# Designing a minibinder against acyl-coenzyme A thioesterase 13

A leucine on the target's first helix lies in the middle of this binding site, surrounded by nonpolar and aromatic side chains from the binder. The target is acyl-coenzyme A thioesterase 13 from Oppiidae, possibly just one domain of it, and the binder is a 70-residue helical miniprotein.

Target sequence: MSQLLTTLMRNTLKTLVESNGFDRVLQQVNITSASKGRISAEMVVTEGSTNFSGRLHGGMTATIVDQLSSLALTAALVTDSEQREQHFAKVNSVSLDLSVQFLSGVQLGDTLLIEANALKCGKNIAFLSVDIYNKKSNQLVANGKHTKYLLNK

Starting binder: SEFFDEVFSPEDRKLLERLFRRYVRGLIKSKNKSNLEFALSFAKNIGKNYPLLADFARELIDEVRREIRQ

Here is the predicted structure of the unmutated complex.
């Protein structure tokens, strides 16, 4: 299941990156594993991913939080055996709140570990998180929270 | 592609097809034009990235196109 879910999520992310807009910044993100409600991914820091001050670009960080947390929600919902009522919910949802804390800088060539989780999938509300670490030092680079309203539940 | 290296058994392939179909049908049932277009692109990528699933991808593409025409 985890290997199959990882394959699903990788195809989803590749499709998302191919669309126009901010999601193309996710081209650098590689999903390493997926399980129910969880996405693990990595990226290597490049000049395109940093701002002038050597921190992860704020817009990129927010896009990672938004989209990877949404993939974690999809990973939770698509594996639910009672999915008949929820097949609309996984892609038919709206963001109610998205917050990001920028906690430390990065250096070119650093590998970032991205951990996205569906913390709670209620009837109408999902609570999601993303943590971004420097993989080598295990330092927390950024943290995000995402609350989504689930339509047609 | 890297997906190819992760899915080699016939049983795993059938399970993957079931998972892909469930996801695509979820996008169709949302009754959202953007989700239908995403589903079409997603199905095309199955065929591009997993040649062993090319016939399956064609089936999904046809299913999504029928829904777009409605």
């Amino acid at each position: 299941m985890s290997q199959l879910l990882t394959t699903l999520m990788r195809n989803t992310l590749k499709t998302l990156v191919e669309s126009n807009g901010f999601d193309r910044v996710l081209q650098q993100v590689n999903i390493t594993s997926a399980s129910k409600g969880r996405i693990s991914a990595e990226m290597v820091v490049t000049e395109g991913s940093t701002n002038f001050s050597g921190r992860l670009h704020g817009g990129m960080t927010a896009t990672i939080v938004d989209q990877l947390s949404s993939l974690a929600l999809t990973a939770a919902l698509v594996t639910d055996s009672e999915q008949r009522e929820q097949h609309f919910a996984k892609v038919n949802s709206v963001s109610l709140d998205l917050s990001v804390q920028f906690l430390s800088g990065v250096q070119l060539g650093d590998t970032l570990l991205i951990e996205a989780n569906a913390l709670k999938c209620g009837k109408n509300i999902a609570f999601l998180s993303v943590d971004i670490y420097n993989k080598k030092s295990n330092q927390l680079v950024a943290n995000g929270k995402h609350t989504k309203y689930l339509l047609n539940k | 592609s890297e997906f190819f290296d992760e899915v080699f058994s016939p049983e795993d392939r059938k399970l993957l097809e079931r998972l892909f179909r469930r996801y695509v049908r979820g996008l169709i049932k949302s009754k959202n034009k953007s989700n239908l277009e995403f589903a079409l692109s997603f199905a095309k990528n199955i065929g591009k990235n997993y040649p062993l699933l090319a016939d399956f991808a064609r089936e999904l593409i046809d299913e999504v196109r029928r829904e777009i025409r409605q």

That leucine is target L8, touched by binder L19, F20 and Y23 from helix 1 and F42 from helix 2. All structures here are computed, and every change in binding reflects a prediction about the interface, not a measurement. Each candidate mutates the current lead, initially the starting binder.

## The two contacting helices

The first candidate is R22Q+F38I. Binder R22 lies against target V78 and hydrogen-bonds to the D80 backbone, while binder F38 covers target T12, T15 and L16. The pair is predicted to make binding much weaker. No reliable placement of the binder emerges, so lost reach at 22 and lost aromatic surface at 38 are only plausible explanations.

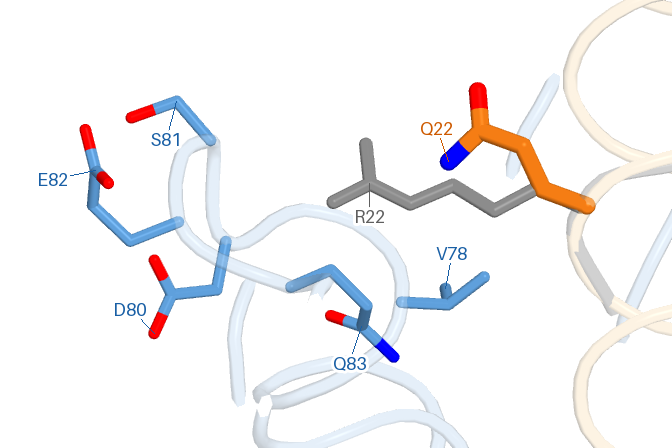
R22Q near target V78, D80 and Q83, overlaid on the lead's pose, with the old side chain gray, the new one orange and target residues blue. Each close-up shows one of several predicted models, with close polar atoms joined by dashes; only those that persist from model to model count as bonds in the text.

L19A+N35W alters binder L19, which touches target L4, L5, L8 and V78, and binder N35, which meets target V91 and bonds to its backbone. Compared with the current lead, it is predicted to reduce affinity sharply. W35 reaches target V91 and N92, but A19 has no lasting contact and binder R22 leaves target V78. Alanine probably underfills this nonpolar patch.

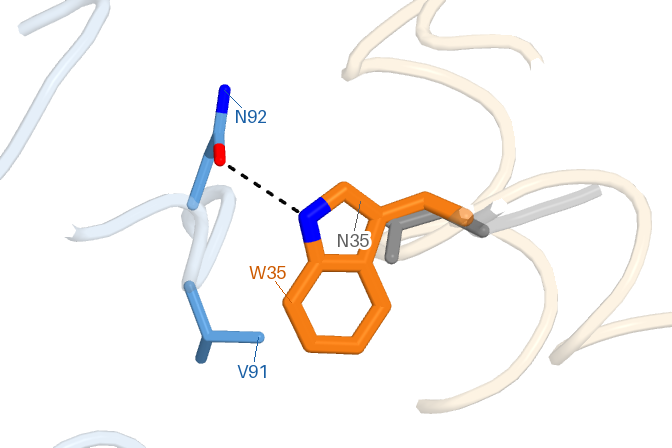
N35W beside target V91 and N92.

F20H+N32F replaces binder F20, which rests on target L8, and N32, a loop residue without a regular partner. This variant is a far weaker binder in the model, and its position is uncertain. Polar histidine may suit the leucine poorly, though a new phenylalanine in the loop could also interfere.

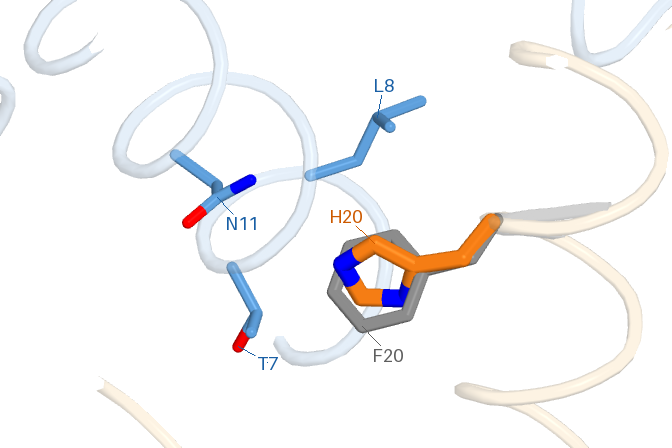
F20H near target T7, L8 and N11, overlaid on the lead's pose.

## The binder's ends and the target's first helix

E6P+E67A removes glutamates from the binder's N-terminal loop and helix 3, neither in consistent contact with the target. The change makes predicted binding stronger, and this becomes the current lead. P6 just grazes target Q3 and A67 stays clear, so contacts explain little. A stiffer loop or reduced negative charge might help.

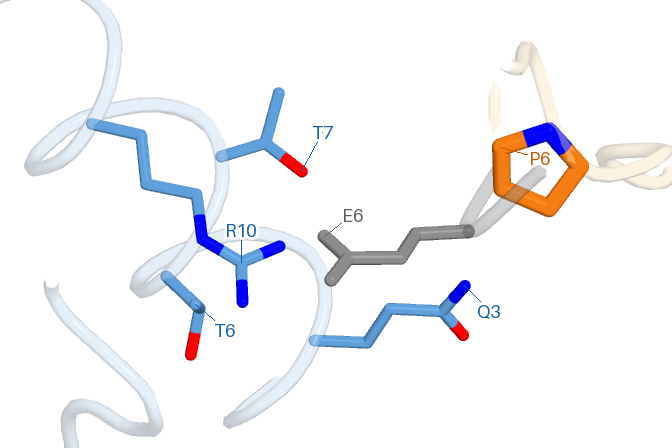
E6P near target Q3, T6, T7 and R10.

E2P+F20M changes binder E2, which has no regular partner, and the F20 ring on target L8. Relative to the new lead, it is predicted to preserve affinity, and the lead stands. M20 still touches target L8, suggesting that a flexible nonpolar chain can substitute for the ring.

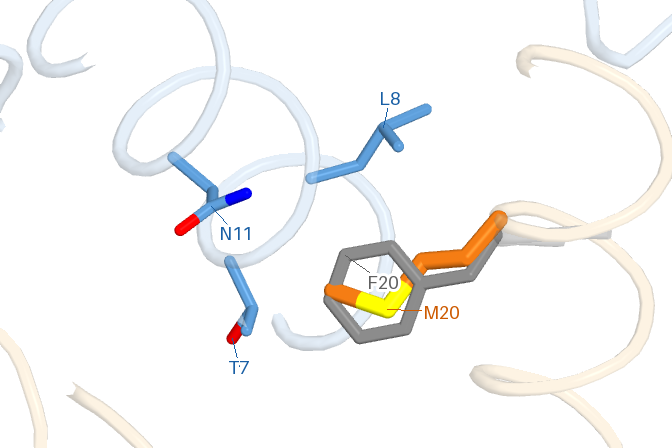
F20M beside target T7, L8 and N11.

In D12E+Y50H, binder D12 starts out brushing target L4, and binder Y50 lies on target T7. The variant is computed to be a much weaker binder. It docks differently, with E12 forming a salt bridge to target K120 and H50 meeting target I125 and Y149. These contacts belong to another pose and say little about what suits the original site.

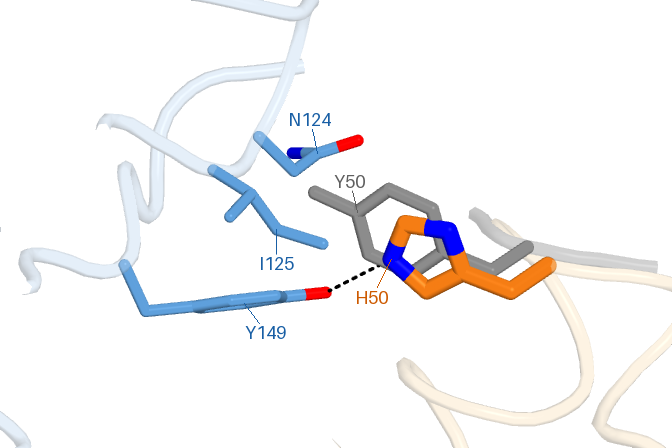
Y50H near target N124, I125 and Y149, with the earlier binder overlaid on the new pose.

## The polar edge and the patch around target V78

S41T+N45T acts on helix 2, where binder S41 skims target T15 and binder N45 hydrogen-bonds to target T15 and E18. It leaves predicted binding about the same and is not kept. T41 now rests on target T15, and T45 on target N11. Added packing may offset the lost hydrogen bonds.

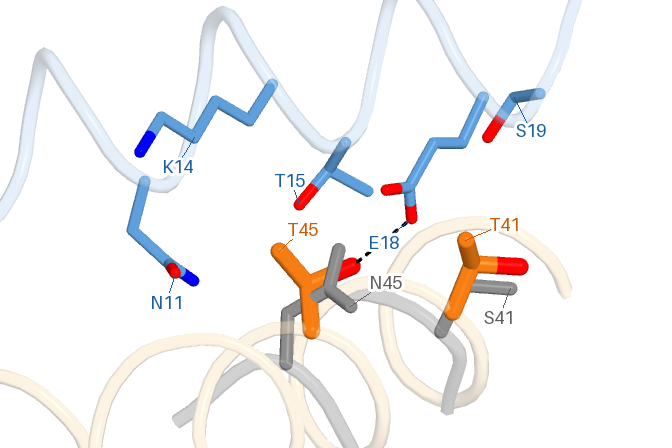
S41T+N45T near target N11, K14, T15 and E18.

R22I+N45R replaces that same N45 along with binder R22, which in the current lead bonds to the backbone of target V78, D80 and Q83. The pair is predicted to reduce affinity greatly, and no dependable pose results. Isoleucine cannot make those side-chain bonds and arginine may crowd helix 2, but neither explanation can be checked.

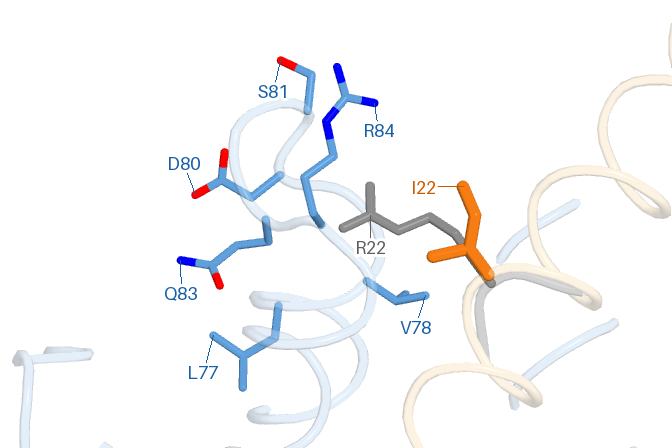
R22I near target V78, D80 and Q83, overlaid on the lead's pose.

L19M+R25F changes the binder leucine on target L4, L5, L8 and V78, plus binder R25, which is just within reach of target E85. Set against the lead, this is a far weaker predicted binder. M19 keeps the leucines but loses V78, F25 finds no partner, and binder R22 loses its bonds to target V78 and D80. Helix 1 seems less well seated, through either mutation.

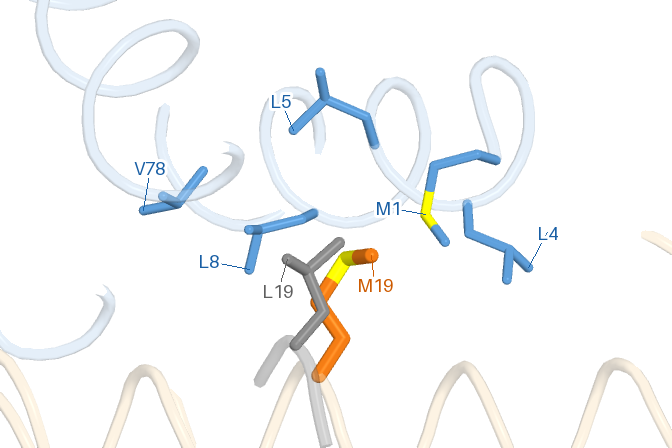
L19M among target M1, L4, L5, L8 and V78.

L27I+N49H involves binder L27, in faint contact with target V91, and binder N49, which hydrogen-bonds to target N11 and K14. It makes modelled binding weaker. I27 loses touch, and H49 lies against target K14 without either bond. Asparagine's amide, both donor and acceptor, may fit this polar pair better.

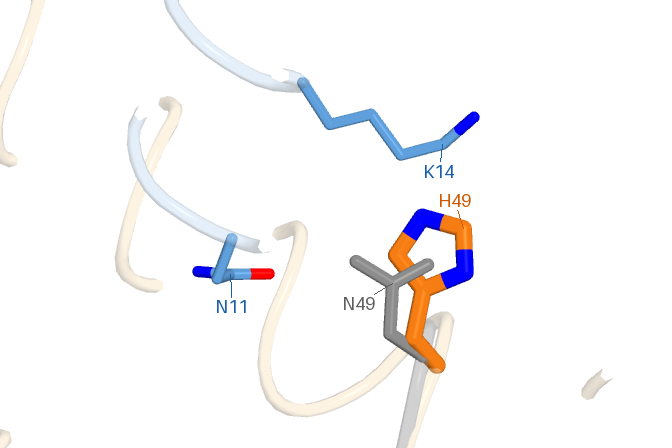
N49H beside target N11 and K14.

## Across from the target's V91 loop

N32R+N35D changes the binder's free loop residue N32 and its N35, now only grazing target N92. Compared with the lead, it is predicted to lower affinity steeply. The binder adopts another pose, with neither new residue holding the target. The added charges may disturb this end of helix 2, but contacts offer no explanation.

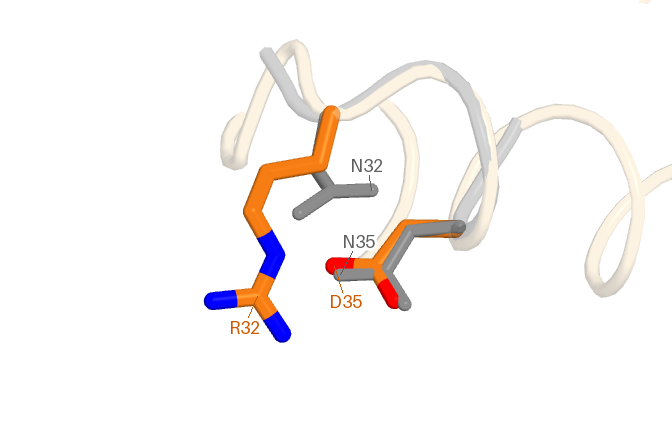
N32R+N35D with the earlier binder overlaid on the new pose, and no target residue near enough to draw.

L19F+N35Y puts rings in place of binder L19, on the target's leucine patch, and N35, near target N92. The variant is an equivalent binder by prediction, so the lead stays. F19 touches target M1, L4, L5 and T79, while Y35 meets target N92 and bonds to the S93 backbone. These gains may balance position 19's departure from target L8 and V78, which shows that losing V78 need not be decisive.

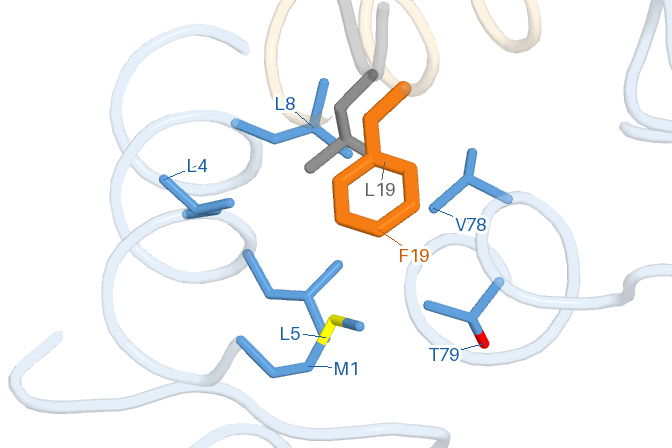
L19F among target M1, L4, L5, L8, V78 and T79.

## Around target L8 and N11

F20Y+F42L alters binder F20, on target L8, and binder F42, which spans target L8, N11 and T12 and makes a backbone hydrogen bond to N11. It makes expected binding much weaker. Y20 keeps L8 and adds a bond to N11, but L42 touches only target N11 and T15. Lost central packing is a likely cost, although tyrosine's hydroxyl may also be unwelcome.

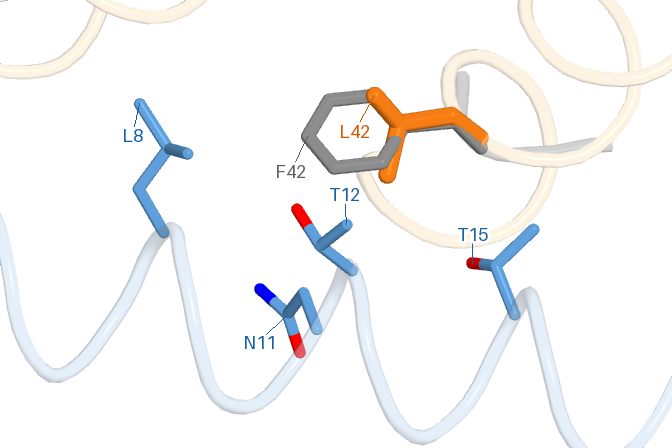
F42L near target L8, N11, T12 and T15.

E2G+I46Y changes the noncontacting binder E2 and binder I46, which lightly touches target N11. It is predicted to reduce affinity far below the lead's. Y46 gains a backbone hydrogen bond to target N11, and G2 remains unengaged. The contacts do not explain the drop; the larger ring may disrupt the binder's own packing.

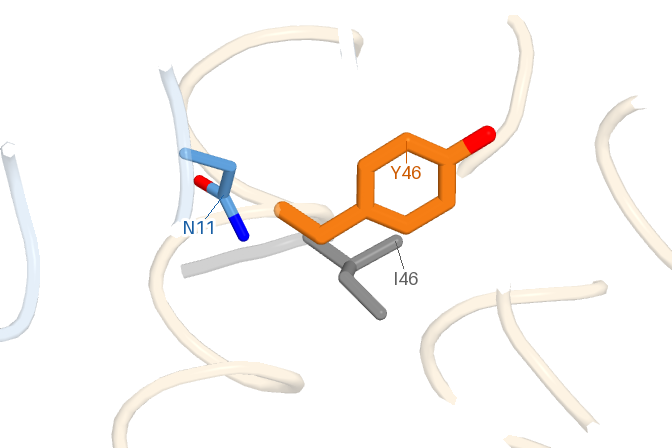
I46Y beside target N11.

E2R+N49L reverses the charge at binder E2 and removes the N49 amide that bonds to target N11 and K14. This variant is a weaker binder in the prediction. R2 has no regular partner, and L49 touches target K14 without hydrogen bonding. The parallel with histidine at 49 suggests that those bonds matter.

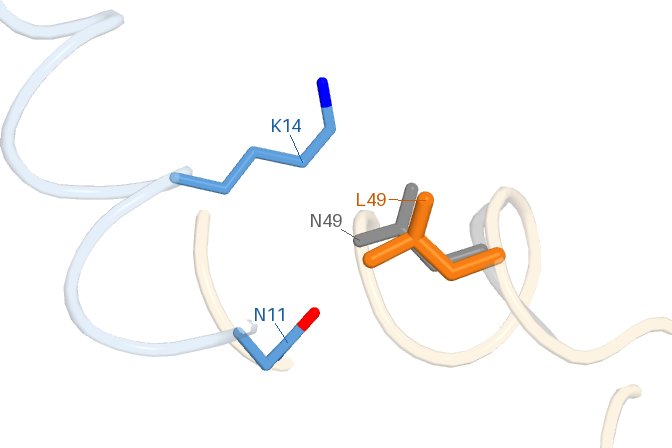
N49L beside target N11 and K14.

N35D+F38Y changes binder N35, at the fringe of target N92, and binder F38, over target T12, T15 and L16. Together they make computed binding far weaker, with no trustworthy pose. A hydroxyl might fit poorly near target L16, but N35D also appeared in an earlier steep loss and could be responsible.

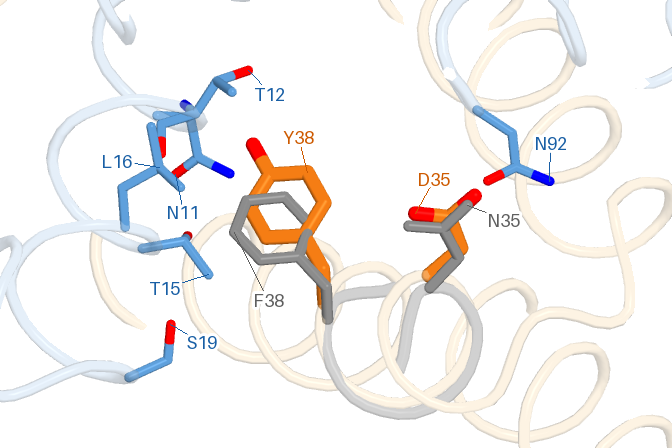
N35D+F38Y near target T12, T15, L16 and N92, overlaid on the lead's pose.

## Helix 1, from target F88 to target L4

F3E+R22L replaces binder F3, which has no lasting contact, and binder R22, bonded to the backbone of target V78, D80 and Q83. The pair is predicted to enhance affinity and becomes the current lead. E3 stays free, while L22 nestles against target S81, E82, H87 and F88. Binder R18 gains a salt bridge to target E82, and binder N35 a hydrogen bond to target N92.

Packing appears to repay the arginine's lost bonds, though F3E may contribute. Hydrophobicity alone is no guarantee: the earlier isoleucine candidate fared badly, perhaps because of branching near the backbone or the accompanying N45R.

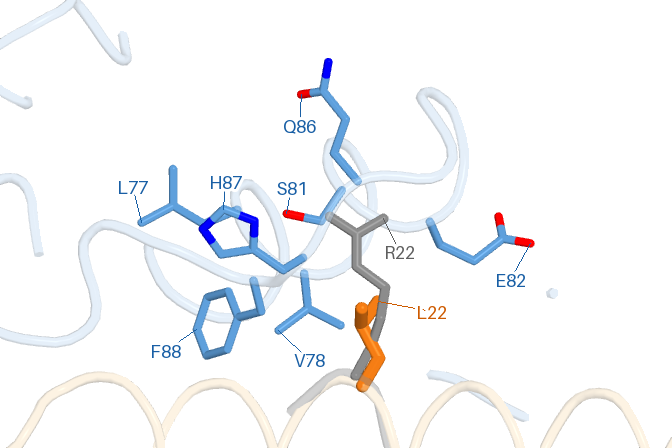
R22L among target S81, E82, H87 and F88.

Y23F+R25L removes the hydroxyl from binder Y23, which touches target L8, T74 and F88, and replaces the now unengaged binder R25. Set against the new lead, it is a weaker predicted binder. F23 keeps those partners and adds target K90, and L25 has none, but binder L22 loses target S81 and H87. Either mutation may unsettle the neighboring leucine.

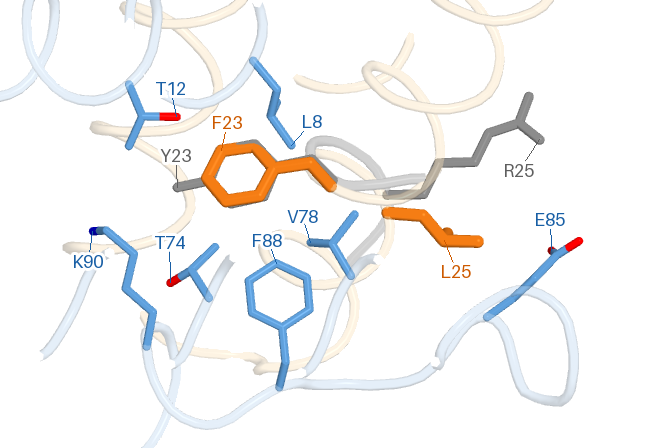
Y23F+R25L near target L8, T74, F88 and K90.

D12V+I46N changes binder D12, now resting on target L4, and binder I46, at the edge of target N11. It makes predicted binding much weaker. Both new residues merely brush those partners, and binder L22 loses target F88 while binder N35 and F42 lose hydrogen bonds. Such scattered effects suggest a shift in how the helices sit.

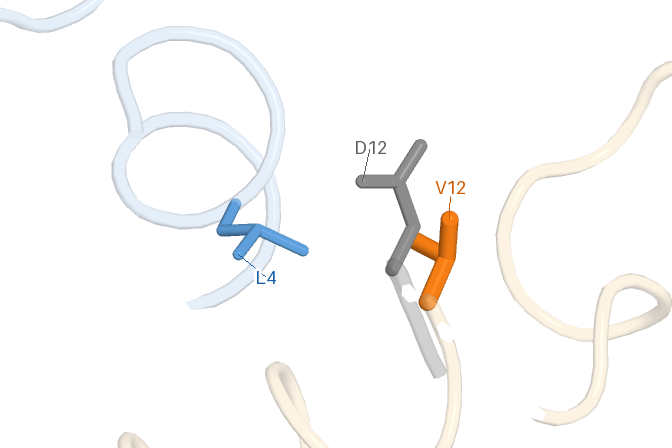
D12V beside target L4.

## The interface as a whole

The best design carries E6P+E67A and F3E+R22L. It is predicted to bind more strongly than the starting binder, and its interface is modelled with confidence.

Final binder: SEEFDPVFSPEDRKLLERLFRLYVRGLIKSKNKSNLEFALSFAKNIGKNYPLLADFARELIDEVRRAIRQ

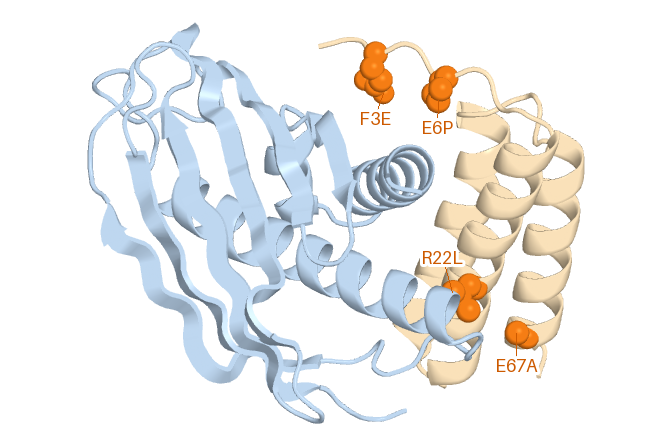
The final complex, with the target pale blue, the binder pale orange and side chains that differ from the start as orange spheres.

Since mutations came in pairs, preferences at single positions remain inferences. The predictions favor a nonpolar center on target L4 and L8, supplied by binder L15, L16, L19, F20, Y23 and F42, with F38 covering target T12, T15 and L16. Methionine at 20 appears tolerable, as does phenylalanine at 19 alongside tyrosine at 35. Toward target H87 and F88, they favor leucine at 22 next to tyrosine at 23.

At the polar rim, they favor asparagine at binder 49 facing target N11 and a neutral hydrogen-bonding side chain at 35 near target N92. Binder 45 can be asparagine, or threonine when 41 is also threonine. Binder R18 and K48 supply positive charges for target E82 and E18, respectively.

The predictions argue against shrinking binder 19, 38 or 42, adding polar groups at 20, or putting aspartate at 35. They also favor keeping binder D12, I46 and Y50, since every candidate that changed one of them lost heavily despite their modest contacts.